# Designing a minibinder for a quaternary amine transporter

The target, an ABC-type quaternary amine transporter from Clostridia (possibly one domain of it): MSLNIEDLKVSLQKKEILHGISLEIQEGEFVSLLGKSGCGKTTLLKCIAGLLEQESGDIRIQGASVMDRQPKNRGTVIVFQDLRLFPHMTAEKNIAFPMELKKVPKKERKERVEELLRAVQLPGFGKRRMREMSGGQMQRVALARALAAEPRVLLLDEPFSGLDEGLRTEMARLVRKLHEAWKITTILVTHDKAEALRMSDRIALMEDGQILQYGTPEQMFCHPKTKKVAEYFGKVNYISGEVTGGRFVSPLFEKRTELPDGAYDAMIRPYSVRLQEKGDYAVEEVTFMGEMTEIRVRVPEKISPGGSILCQRMEGPGRPGRFRAGMKAGLAVETEGAVLFGHGMA

The starting binder, 88 residues long: MKSMMENVLQMMEIVEMAMNPSDPRLKRMIELLEEMKAGIDENGAENVDVEEFRKILDELYRIVPSDMLGYKKFIENIDETEELLKKL

Co-folded model of the target and the binder:
């Protein structure tokens, strides 16, 4: 086990920011801390690095508590959102800095800088000054510098914030590729669910200084523990029904369950709803989105709170059965992905 | 006793970790420390411009925020660097 956090509590200016965080991360694992701005993600990251003092709890790296260690002795390295590169030093001098701190011989430093520049896809950039480089190139230099420190745990603080979509995708691939090659235990702090879903071995969803759920991307998206988690990862429909004798029953579908008898809301993703040409529900709104079309259908509120069901269907050449506002439709639900929440559950 | 370069590198590390984008003093400190490092890289610690380095250390001492993370260690590095300069 590479990193273990036990009941970590942190207050800043007498306001509790972390409310007893517990989290375990395996050696070589890529974990995302996901949540809205202000939920405590960066605070947790700084505590791991020793830049903030916790009120209580413990942090262990490779089985040993680091609470009595200075930041430089924890084996952690942060790549900050503002990168904190030395602006008047070249790329190669920035990358070499951690090795200079460790007294790595000059010849070895030069060889490793060249290797790291190739690894971050900047061959030949050693003599470039920071002001001569793009934001994405500076991020690659910051990543190379972090790797030069040979961390036990790599901490990335919103590393893709401020990049356009194409560059963000490119950088995400690079970070994942480097992780796969080097197996450095990595924590990514992000507010972007798409980044967390595509990059992480596991995601810790944080809100108000607490972890709401911790699991693989598939577990987080397909098996949310609460409505709040489900809604964080995408649009949902809720279909009201009852469980009686191991079976959930609603006007739109039935499903076997081991849940106790009672009232439930079934969470169904819009792509699991299919429209049928015959039926009595009015199509209320149709929104073309390119690769898919989103269709809103009016239903009685007793079927679904808010009185509508959202359907998303993929577009393609020759696709028949176009729906327009004012048409009538039936609804069919793919039940395999349904998640049942008790009434009043958040 | 740490070498002059070791002291400068440690001061750079402390300021890097304490960086606050809204505090121009920290940006100025980074500029000054980069200048010292460049001088040592170009000339060797025994051949630095002693008067220029003293001016830099005096400015660093004057502007460093007393509430900066690592303040005590930063001041220790300034003092040690000044002692090393006296030996030149």
């Amino acid at each position: 086990m590479s990193l273990n956090i036990e009941d970590l509590k942190v207050s800043l200016q007498k306001k509790e920011i972390l409310h007893g965080i517990s989290l375990e991360i395996q050696e070589g694992e890529f974990v995302s801390l996901l949540g809205k701005s202000g939920c405590g993600k960066t605070t947790l990251l700084k505590c791991i690095a020793g830049l903030l003092e916790q009120e209580s709890g413990d942090i262990r790296i490779q089985g040993a508590s680091v609470m009595d260690r200075q930041p430089k002795n924890r084996g952690t390295v942060i790549v900050f959102q503002d990168l904190r590169l030395f602006p008047h030093m070249t790329a190669e001098k920035n990358i070499a800095f951690p090795m200079e701190l460790k007294k790595v011989p000059k010849k070895e430093r030069k060889e490793r800088v060249e290797e790291l520049l190739r690894a971050v896809q900047l061959p030949g950039f050693g003599k470039r000054r920071m002001r001569e480089m793009s934001g994405g190139q500076m991020q690659r230099v910051a990543l190379a510098r972090a790797l030069a420190a040979e961390p036990r745990v790599l901490l990335l603080d919103e590393p893709f914030s401020g990049l356009d979509e194409g560059l963000r995708t490119e950088m995400a691939r690079l970070v994942r590729k480097l992780h796969e090659a080097w197996k450095i235990t990595t924590i990514l702090v992000t507010h972007d669910k798409a980044e967390a879903l595509r990059m992480s071995d596991r995601i810790a969803l944080m809100e108000d200084g607490q972890i709401l759920q911790y699991g693989t991307p598939e577990q987080m998206f397909c098996h949310p523990k609460t409505k709040k988690v489900a809604e964080y990862f995408g649009k949902v429909n809720y279909i009201s029904g009852e469980v009686t004798g191991g079976r959930f029953v609603s006007p739109l579908f039935e499903k076997r369950t081991e849940l106790p008898d009672g009232a439930y809301d079934a969470m169904i993703r819009p792509y699991s709803v299919r429209l049928q040409e015959k039926g009595d529900y009015a199509v209320e709104e149709v929104t073309f989105m390119g690769e898919m079309t989103e269709i809103r259908v009016r239903v009685p509120e007793k079927i679904s709170p808010g009185g509508s069901i959202l359907c998303q269907r993929m577009e393609g050449p020759g696709r028949p059965g176009r729906f327009r506002a004012g048409m009538k439709a039936g609804l069919a639900v793919e039940t395999e992905g349904a998640v049942l929440f008790g009434h009043g559950m958040a | 006793m740490k070498s002059m370069m070791e002291n400068v590198l440690q001061m750079m590390e402390i300021v890097e970790m304490a960086m606050n984008p809204s505090d121009p003093r920290l940006k100025r400190m980074i500029e000054l420390l980069e200048e010292m490092k460049a001088g040592i890289d170009e000339n060797g610690a025994e051949n630095v411009d002693v008067e220029e380095f003293r001016k830099i250390l005096d400015e660093l001492y004057r502007i460093v925020p007393s509430d900066m993370l690592g303040y005590k260690k930063f001041i220790e590095n300034i003092d040690e660097t000044e002692e090393l300069l006296k030996k030149l």

The target site combines hydrophobic residues (L51, F80, F86, M89, F97, L101) with polar and charged ones (D82, R84, H88, E100, K103, R145). The structures and binding effects described here, however plausible, are predictions rather than measurements.

Each variant is made from, and compared with, the current lead, meaning the best design so far. Replacements are always in the binder, and carry forward only when a variant becomes the lead.

## The two helices facing the site

Q: Binder M12 rests against target F86 and F97. Binder E34 contacts target F86, H88 and M89, hydrogen bonding to the backbone of the last two. Statement: M to L at position 12 with E to Q at position 34 would impair recognition. True?

A: True, predicted recognition is greatly impaired. L12 keeps both partners, but Q34 contacts only H88, without the hydrogen bonds, and binder I30 loses target F86. Position 34 is the likelier cause, though the pairing leaves this open.

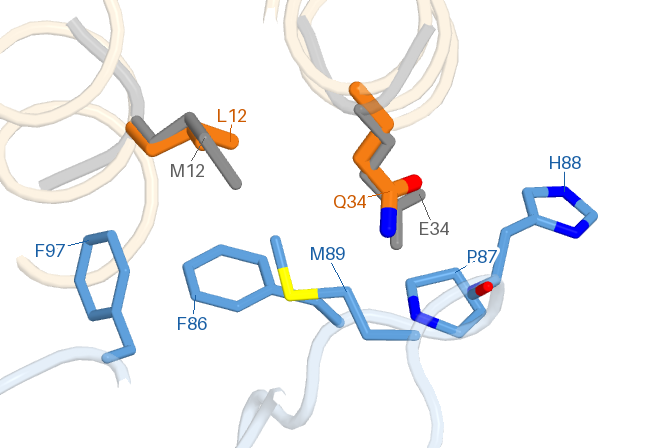
E to Q at position 34 and M to L at position 12 near target F86, H88, M89 and F97, with old side chains gray, new ones orange and target residues blue. In every panel, a dashed line is a polar contact in that particular model; the text follows the consensus of the predictions, so the two can differ.

Q: Binder M17 contacts target L51 and F80 and makes a backbone hydrogen bond with R84; binder I30 meets target F86. Would you expect M to D at position 17 with I to F at position 30 to loosen the hold?

A: Yes, the modelled hold loosens. D17 loses F80, while F30 reaches both R84 and F86, and binder E16 shifts its packing from target F86 to R84. A charge beside hydrophobic residues may cost more than the added ring returns.

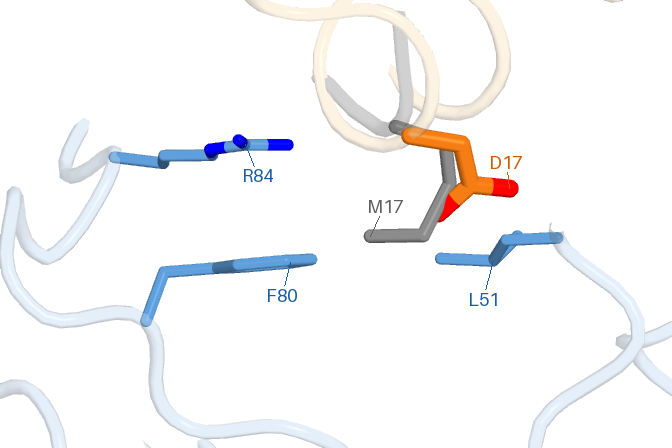
M to D at position 17, beside target L51, F80 and R84.

Q: Binder L9 and E13 both lie against target F97 and L101, and L9 also meets E100. What is your verdict on L to K at position 9 with E to R at position 13: tighter, looser or the same?

A: Far looser, by prediction, with no reliable bound arrangement. Two positive charges probably suit this hydrophobic patch poorly.

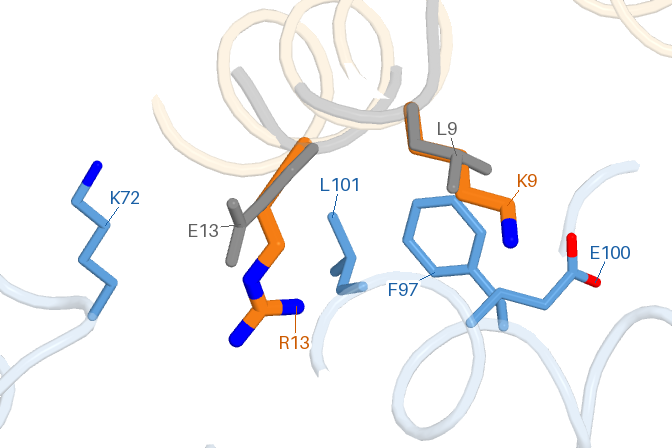
L to K at position 9 and E to R at position 13, overlaid on the earlier pose near target F97, E100 and L101.

Q: Binder L26, in helix 2, has no steady target contact. Is binding worse or better with L to Y at position 26?

A: Predicted binding is better, and this variant becomes the current lead. Y26 only grazes target R84, whose packing partner changes from binder M19 to P21, while binder M17 loses target F80. The ring may help settle the neighboring loop, but the contacts do not clearly explain the gain.

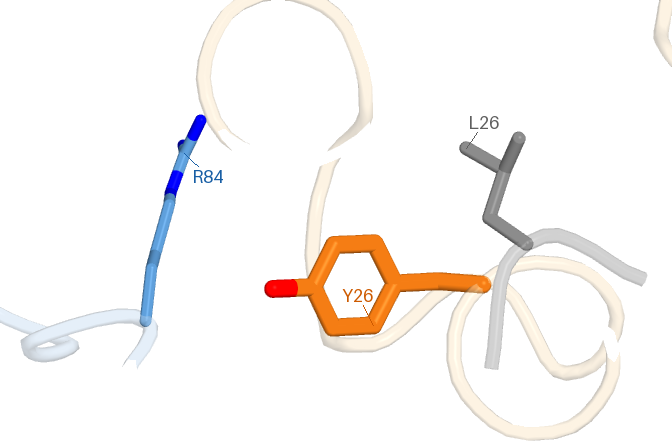
L to Y at position 26, beside target R84.

Q: Binder K37, in helix 2, leans on target M89 and forms a salt bridge with E100. Is K to E at position 37 predicted to strengthen or weaken binding?

A: It is predicted to weaken it greatly, leaving the binder's placement uncertain. The reversal likely turns attraction into repulsion, with binder D41 already close to target E100.

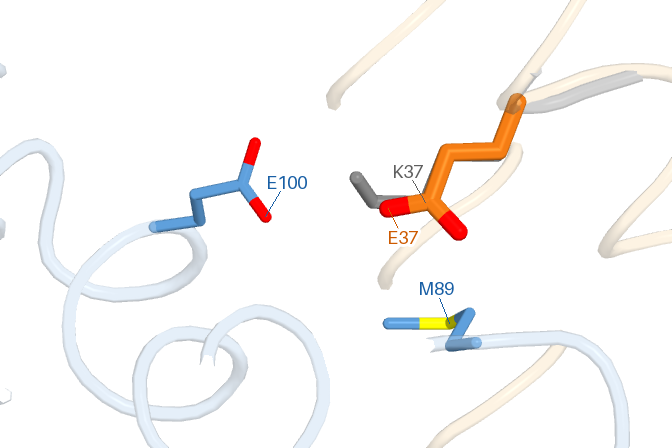
K to E at position 37, overlaid on the earlier pose near target M89 and E100.

## Around target F86 and F97

Q: Binder M12 contacts target F86 and F97, while the binder's loop residue N20 brushes D82 and R84. Would M to T at position 12 with N to E at position 20 make a stronger or weaker candidate?

A: Much weaker, the prediction suggests, and no dependable complex emerges. Short, branched threonine may miss the rings, and E20 may repel target D82.

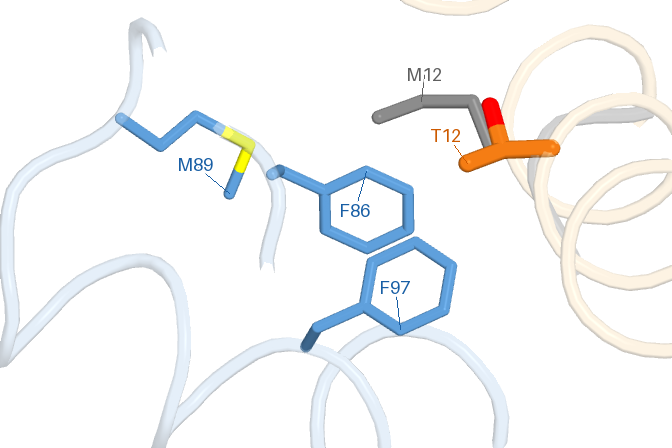
M to T at position 12, overlaid on the earlier pose near target F86, M89 and F97.

Q: Binder E34 contacts target F86 and hydrogen bonds to the backbone of H88 and M89. Statement: E to S at position 34 would impair recognition. True?

A: True, computed recognition is impaired. S34 just reaches target M89, and binder M12 gains contact there without compensating. Serine seems too short to make the hydrogen bonds.

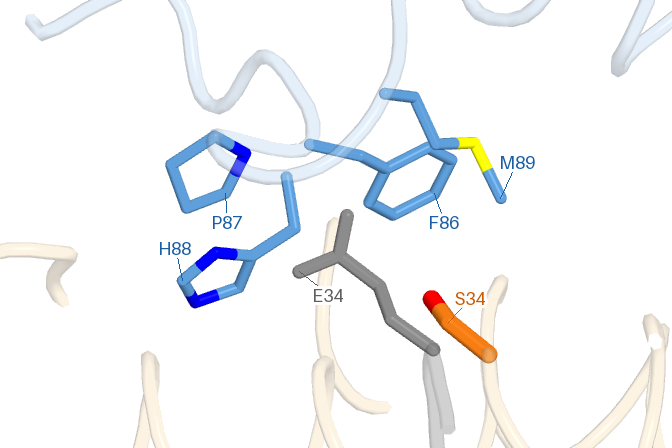
E to S at position 34, beside target F86, P87, H88 and M89.

Q: Binder Q10 lightly touches target K72 and L101, and binder E31 skims target H88. Would you expect Q to R at position 10 with E to K at position 31 to loosen the hold?

A: Yes, the predicted hold loosens sharply, with no trustworthy docking. Such faint contacts explain little, though added positive charge near target K72 could contribute.

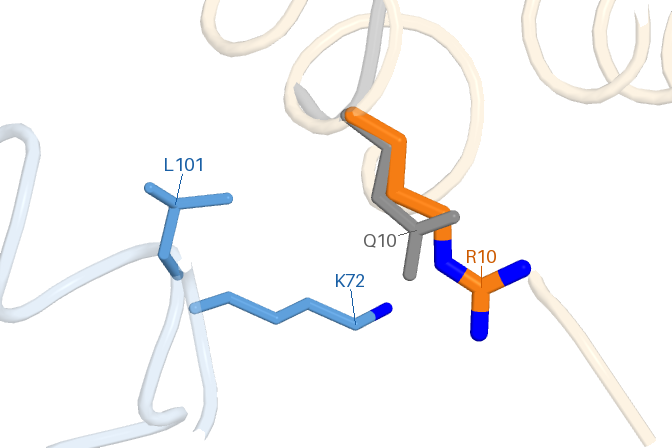
Q to R at position 10, overlaid on the earlier pose near target K72 and L101.

Q: Binder L9, in helix 1, sits against target F97, E100 and L101. Your verdict on L to I at position 9: tighter, looser or the same?

A: Modelled binding is far looser, and the binder finds no convincing placement. Isoleucine is similarly hydrophobic but branches nearer the backbone, so shape probably matters here.

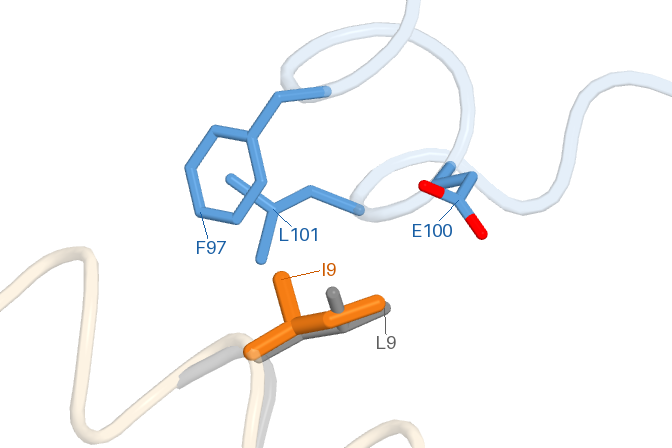
L to I at position 9, overlaid on the earlier pose near target F97, E100 and L101.

## The binder's loop and its flanking helices

Q: Binder P21, in the loop, rests on target D82 and R84. Is binding worse or better with P to Y at position 21?

A: Neither; predicted binding is about the same, so P21 stays. Y21 keeps only D82. Binder M17 regains target F80, and binder M19 trades its hydrogen bond with R84 for packing. These shifts may cancel.

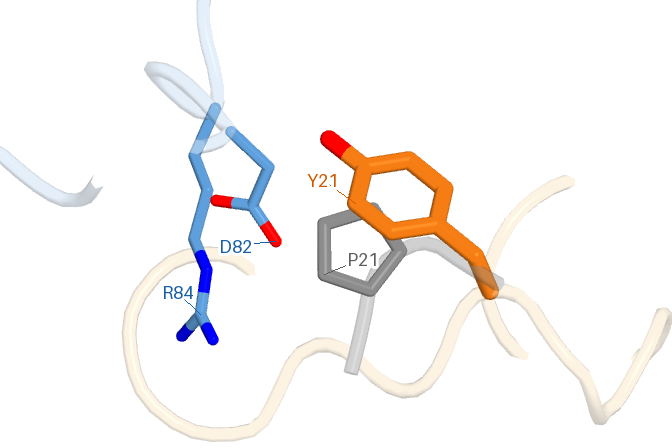
P to Y at position 21, beside target D82 and R84.

Q: Binder E16 contacts target R84 and F86, with a backbone hydrogen bond to R84 and a salt bridge to R145. Binder E34 bonds to target H88 and M89. Is E to P at position 16 with E to R at position 34 predicted to strengthen or weaken binding?

A: It is predicted to weaken it severely, with no clear binding mode. Proline may distort helix 1, and arginine cannot accept hydrogen bonds as glutamate does.

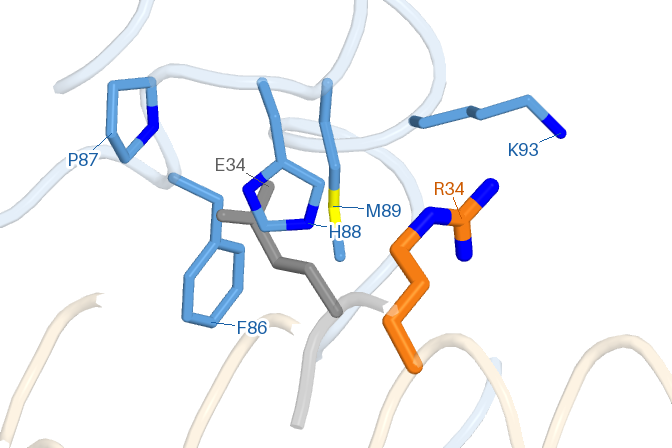
E to R at position 34, beside target F86, H88, M89 and K93.

Q: Binder A18, at the end of helix 1, hardly reaches target R84. Would A to Q at position 18 make a stronger or weaker candidate?

A: Neither; it is predicted to be about equivalent, and A18 stays. Q18 only brushes target L51 and R84, suggesting a peripheral position.

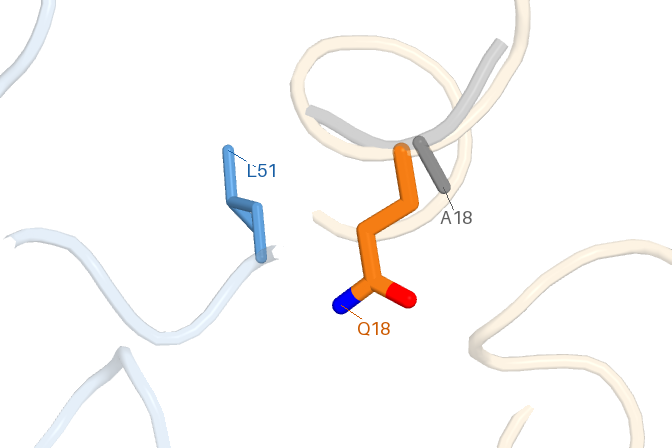
A to Q at position 18, beside target L51.

Q: Binder L9 contacts target F97, E100 and L101, while binder Q10 grazes K72 and L101. Statement: L to A at position 9 with Q to D at position 10 would impair recognition. True?

A: True, predicted recognition suffers badly, and the bound geometry is unresolved. Alanine likely leaves a gap, and aspartate may destabilize the helix.

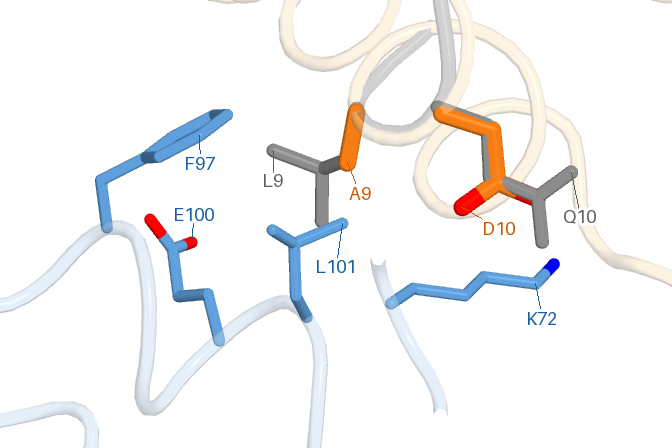
L to A at position 9 and Q to D at position 10, overlaid on the earlier pose near target K72, F97, E100 and L101.

Q: Binder L9 meets that same patch, while binder M17 now contacts target L51 and P71 and hydrogen bonds with R84. Would you expect L to F at position 9 with M to Q at position 17 to loosen the hold?

A: Yes, the computed hold loosens greatly, with no credible fit. Phenylalanine may be too bulky, and glutamine too polar for its neighbors.

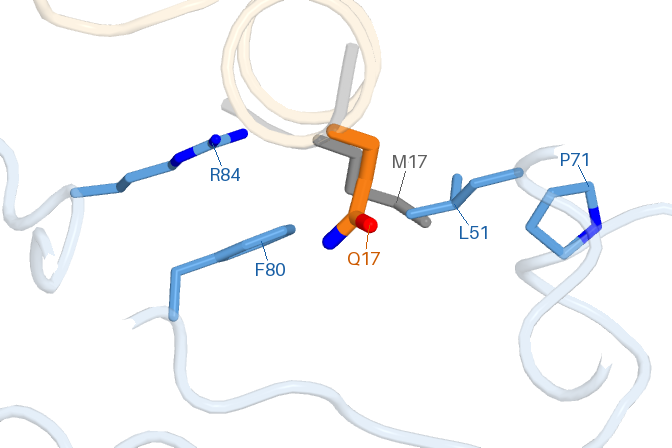
M to Q at position 17, overlaid on the earlier pose near target L51, P71, F80 and R84.

## Along the target loop from F80 to M89

Q: Binder P21 contacts target D82 and R84, and binder E34 engages target F86, H88 and M89. Your verdict on P to D at position 21 with E to F at position 34: tighter, looser or the same?

A: Looser, by prediction. D21 puts a like charge beside target D82, while F34 touches H88 and M89 without hydrogen bonding. Either could outweigh the packing gained by binder M12, M17 and M19.

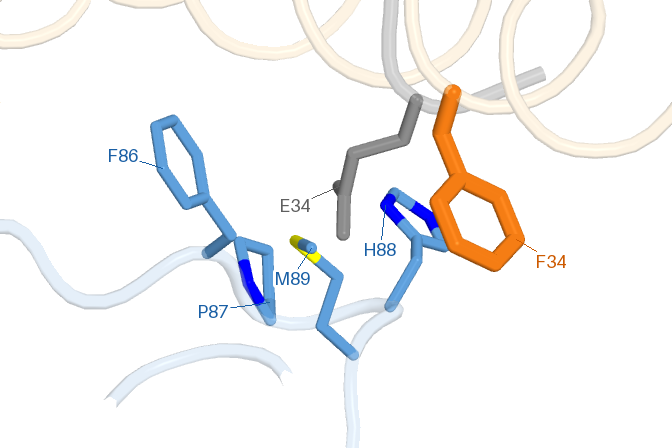
E to F at position 34, beside target F86, P87, H88 and M89.

Q: Binder E16 lies against target R84 and F86 and pairs with R145; binder M17 contacts target L51 and P71. Is binding worse or better with E to M at position 16 and M to L at position 17?

A: Predicted binding is better, and both replacements join Y26 in the current lead. M16 loses the salt bridge but keeps its packing, L17 switches to target F80, and both retain backbone hydrogen bonds with R84. Hydrophobic fit may outweigh the charge pair, though neither replacement can be credited alone.

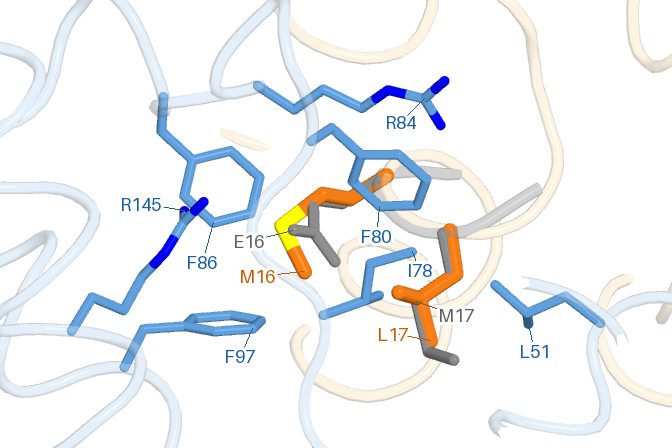
E to M at position 16 and M to L at position 17, near target L51, F80, R84, F86 and R145.

Q: Binder E34 still touches target F86 and bonds to the backbone of H88 and M89. Is E to K at position 34 predicted to strengthen or weaken binding?

A: It is predicted to weaken it greatly. K34 contacts H88 and M89 and bonds to the H88 backbone, but loses F86 and the M89 bond. Binder K37 also loses target M89, while target R84 trades packing with binder M16 for a hydrogen bond from Y26. The target loop probably favors a negatively charged acceptor, and lysine can only donate.

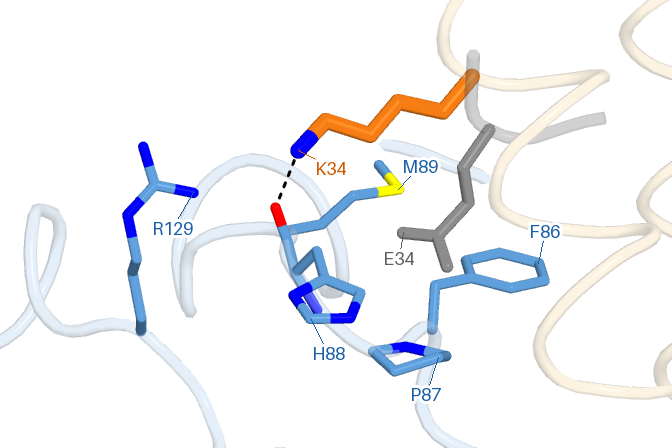
E to K at position 34, beside target F86, H88, M89 and R129.

## The whole interface

The best design carries L to Y at position 26, E to M at position 16 and M to L at position 17. It is predicted to bind far better than the start, with a confidently modelled interface.

Its sequence: MKSMMENVLQMMEIVMLAMNPSDPRYKRMIELLEEMKAGIDENGAENVDVEEFRKILDELYRIVPSDMLGYKKFIENIDETEELLKKL

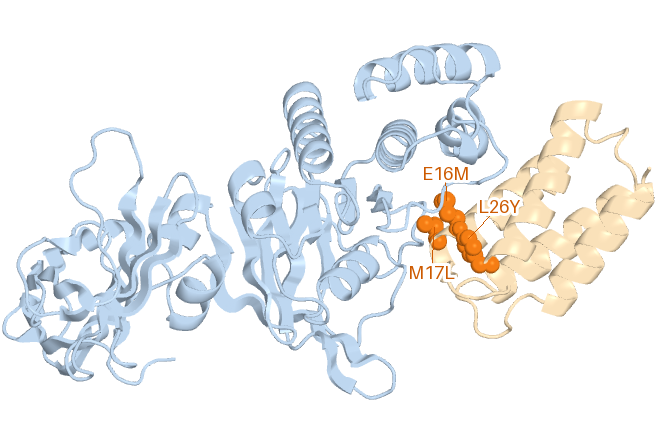
The final complex, with the target pale blue, the binder pale orange and side chains that differ from the start as orange spheres.

The predictions favor a hydrophobic face on binder helix 1: L9 against target F97 and L101, M12 against F86 and F97, and the M16 and L17 pair beside F86 and F80. On helix 2 they favor glutamate at 34 for the target backbone at H88 and M89, lysine at 37 for target E100, and tyrosine at 26 near target R84. Binder positions 18 and 21 tolerate glutamine and tyrosine, respectively.

They disfavor replacing binder E34, reversing the charge at 37, or reshaping L9, even to isoleucine. Paired replacements also caution, less certainly, against polar residues at 12 and 17, positive charges at 10, 13 and 31, and an acid beside target D82.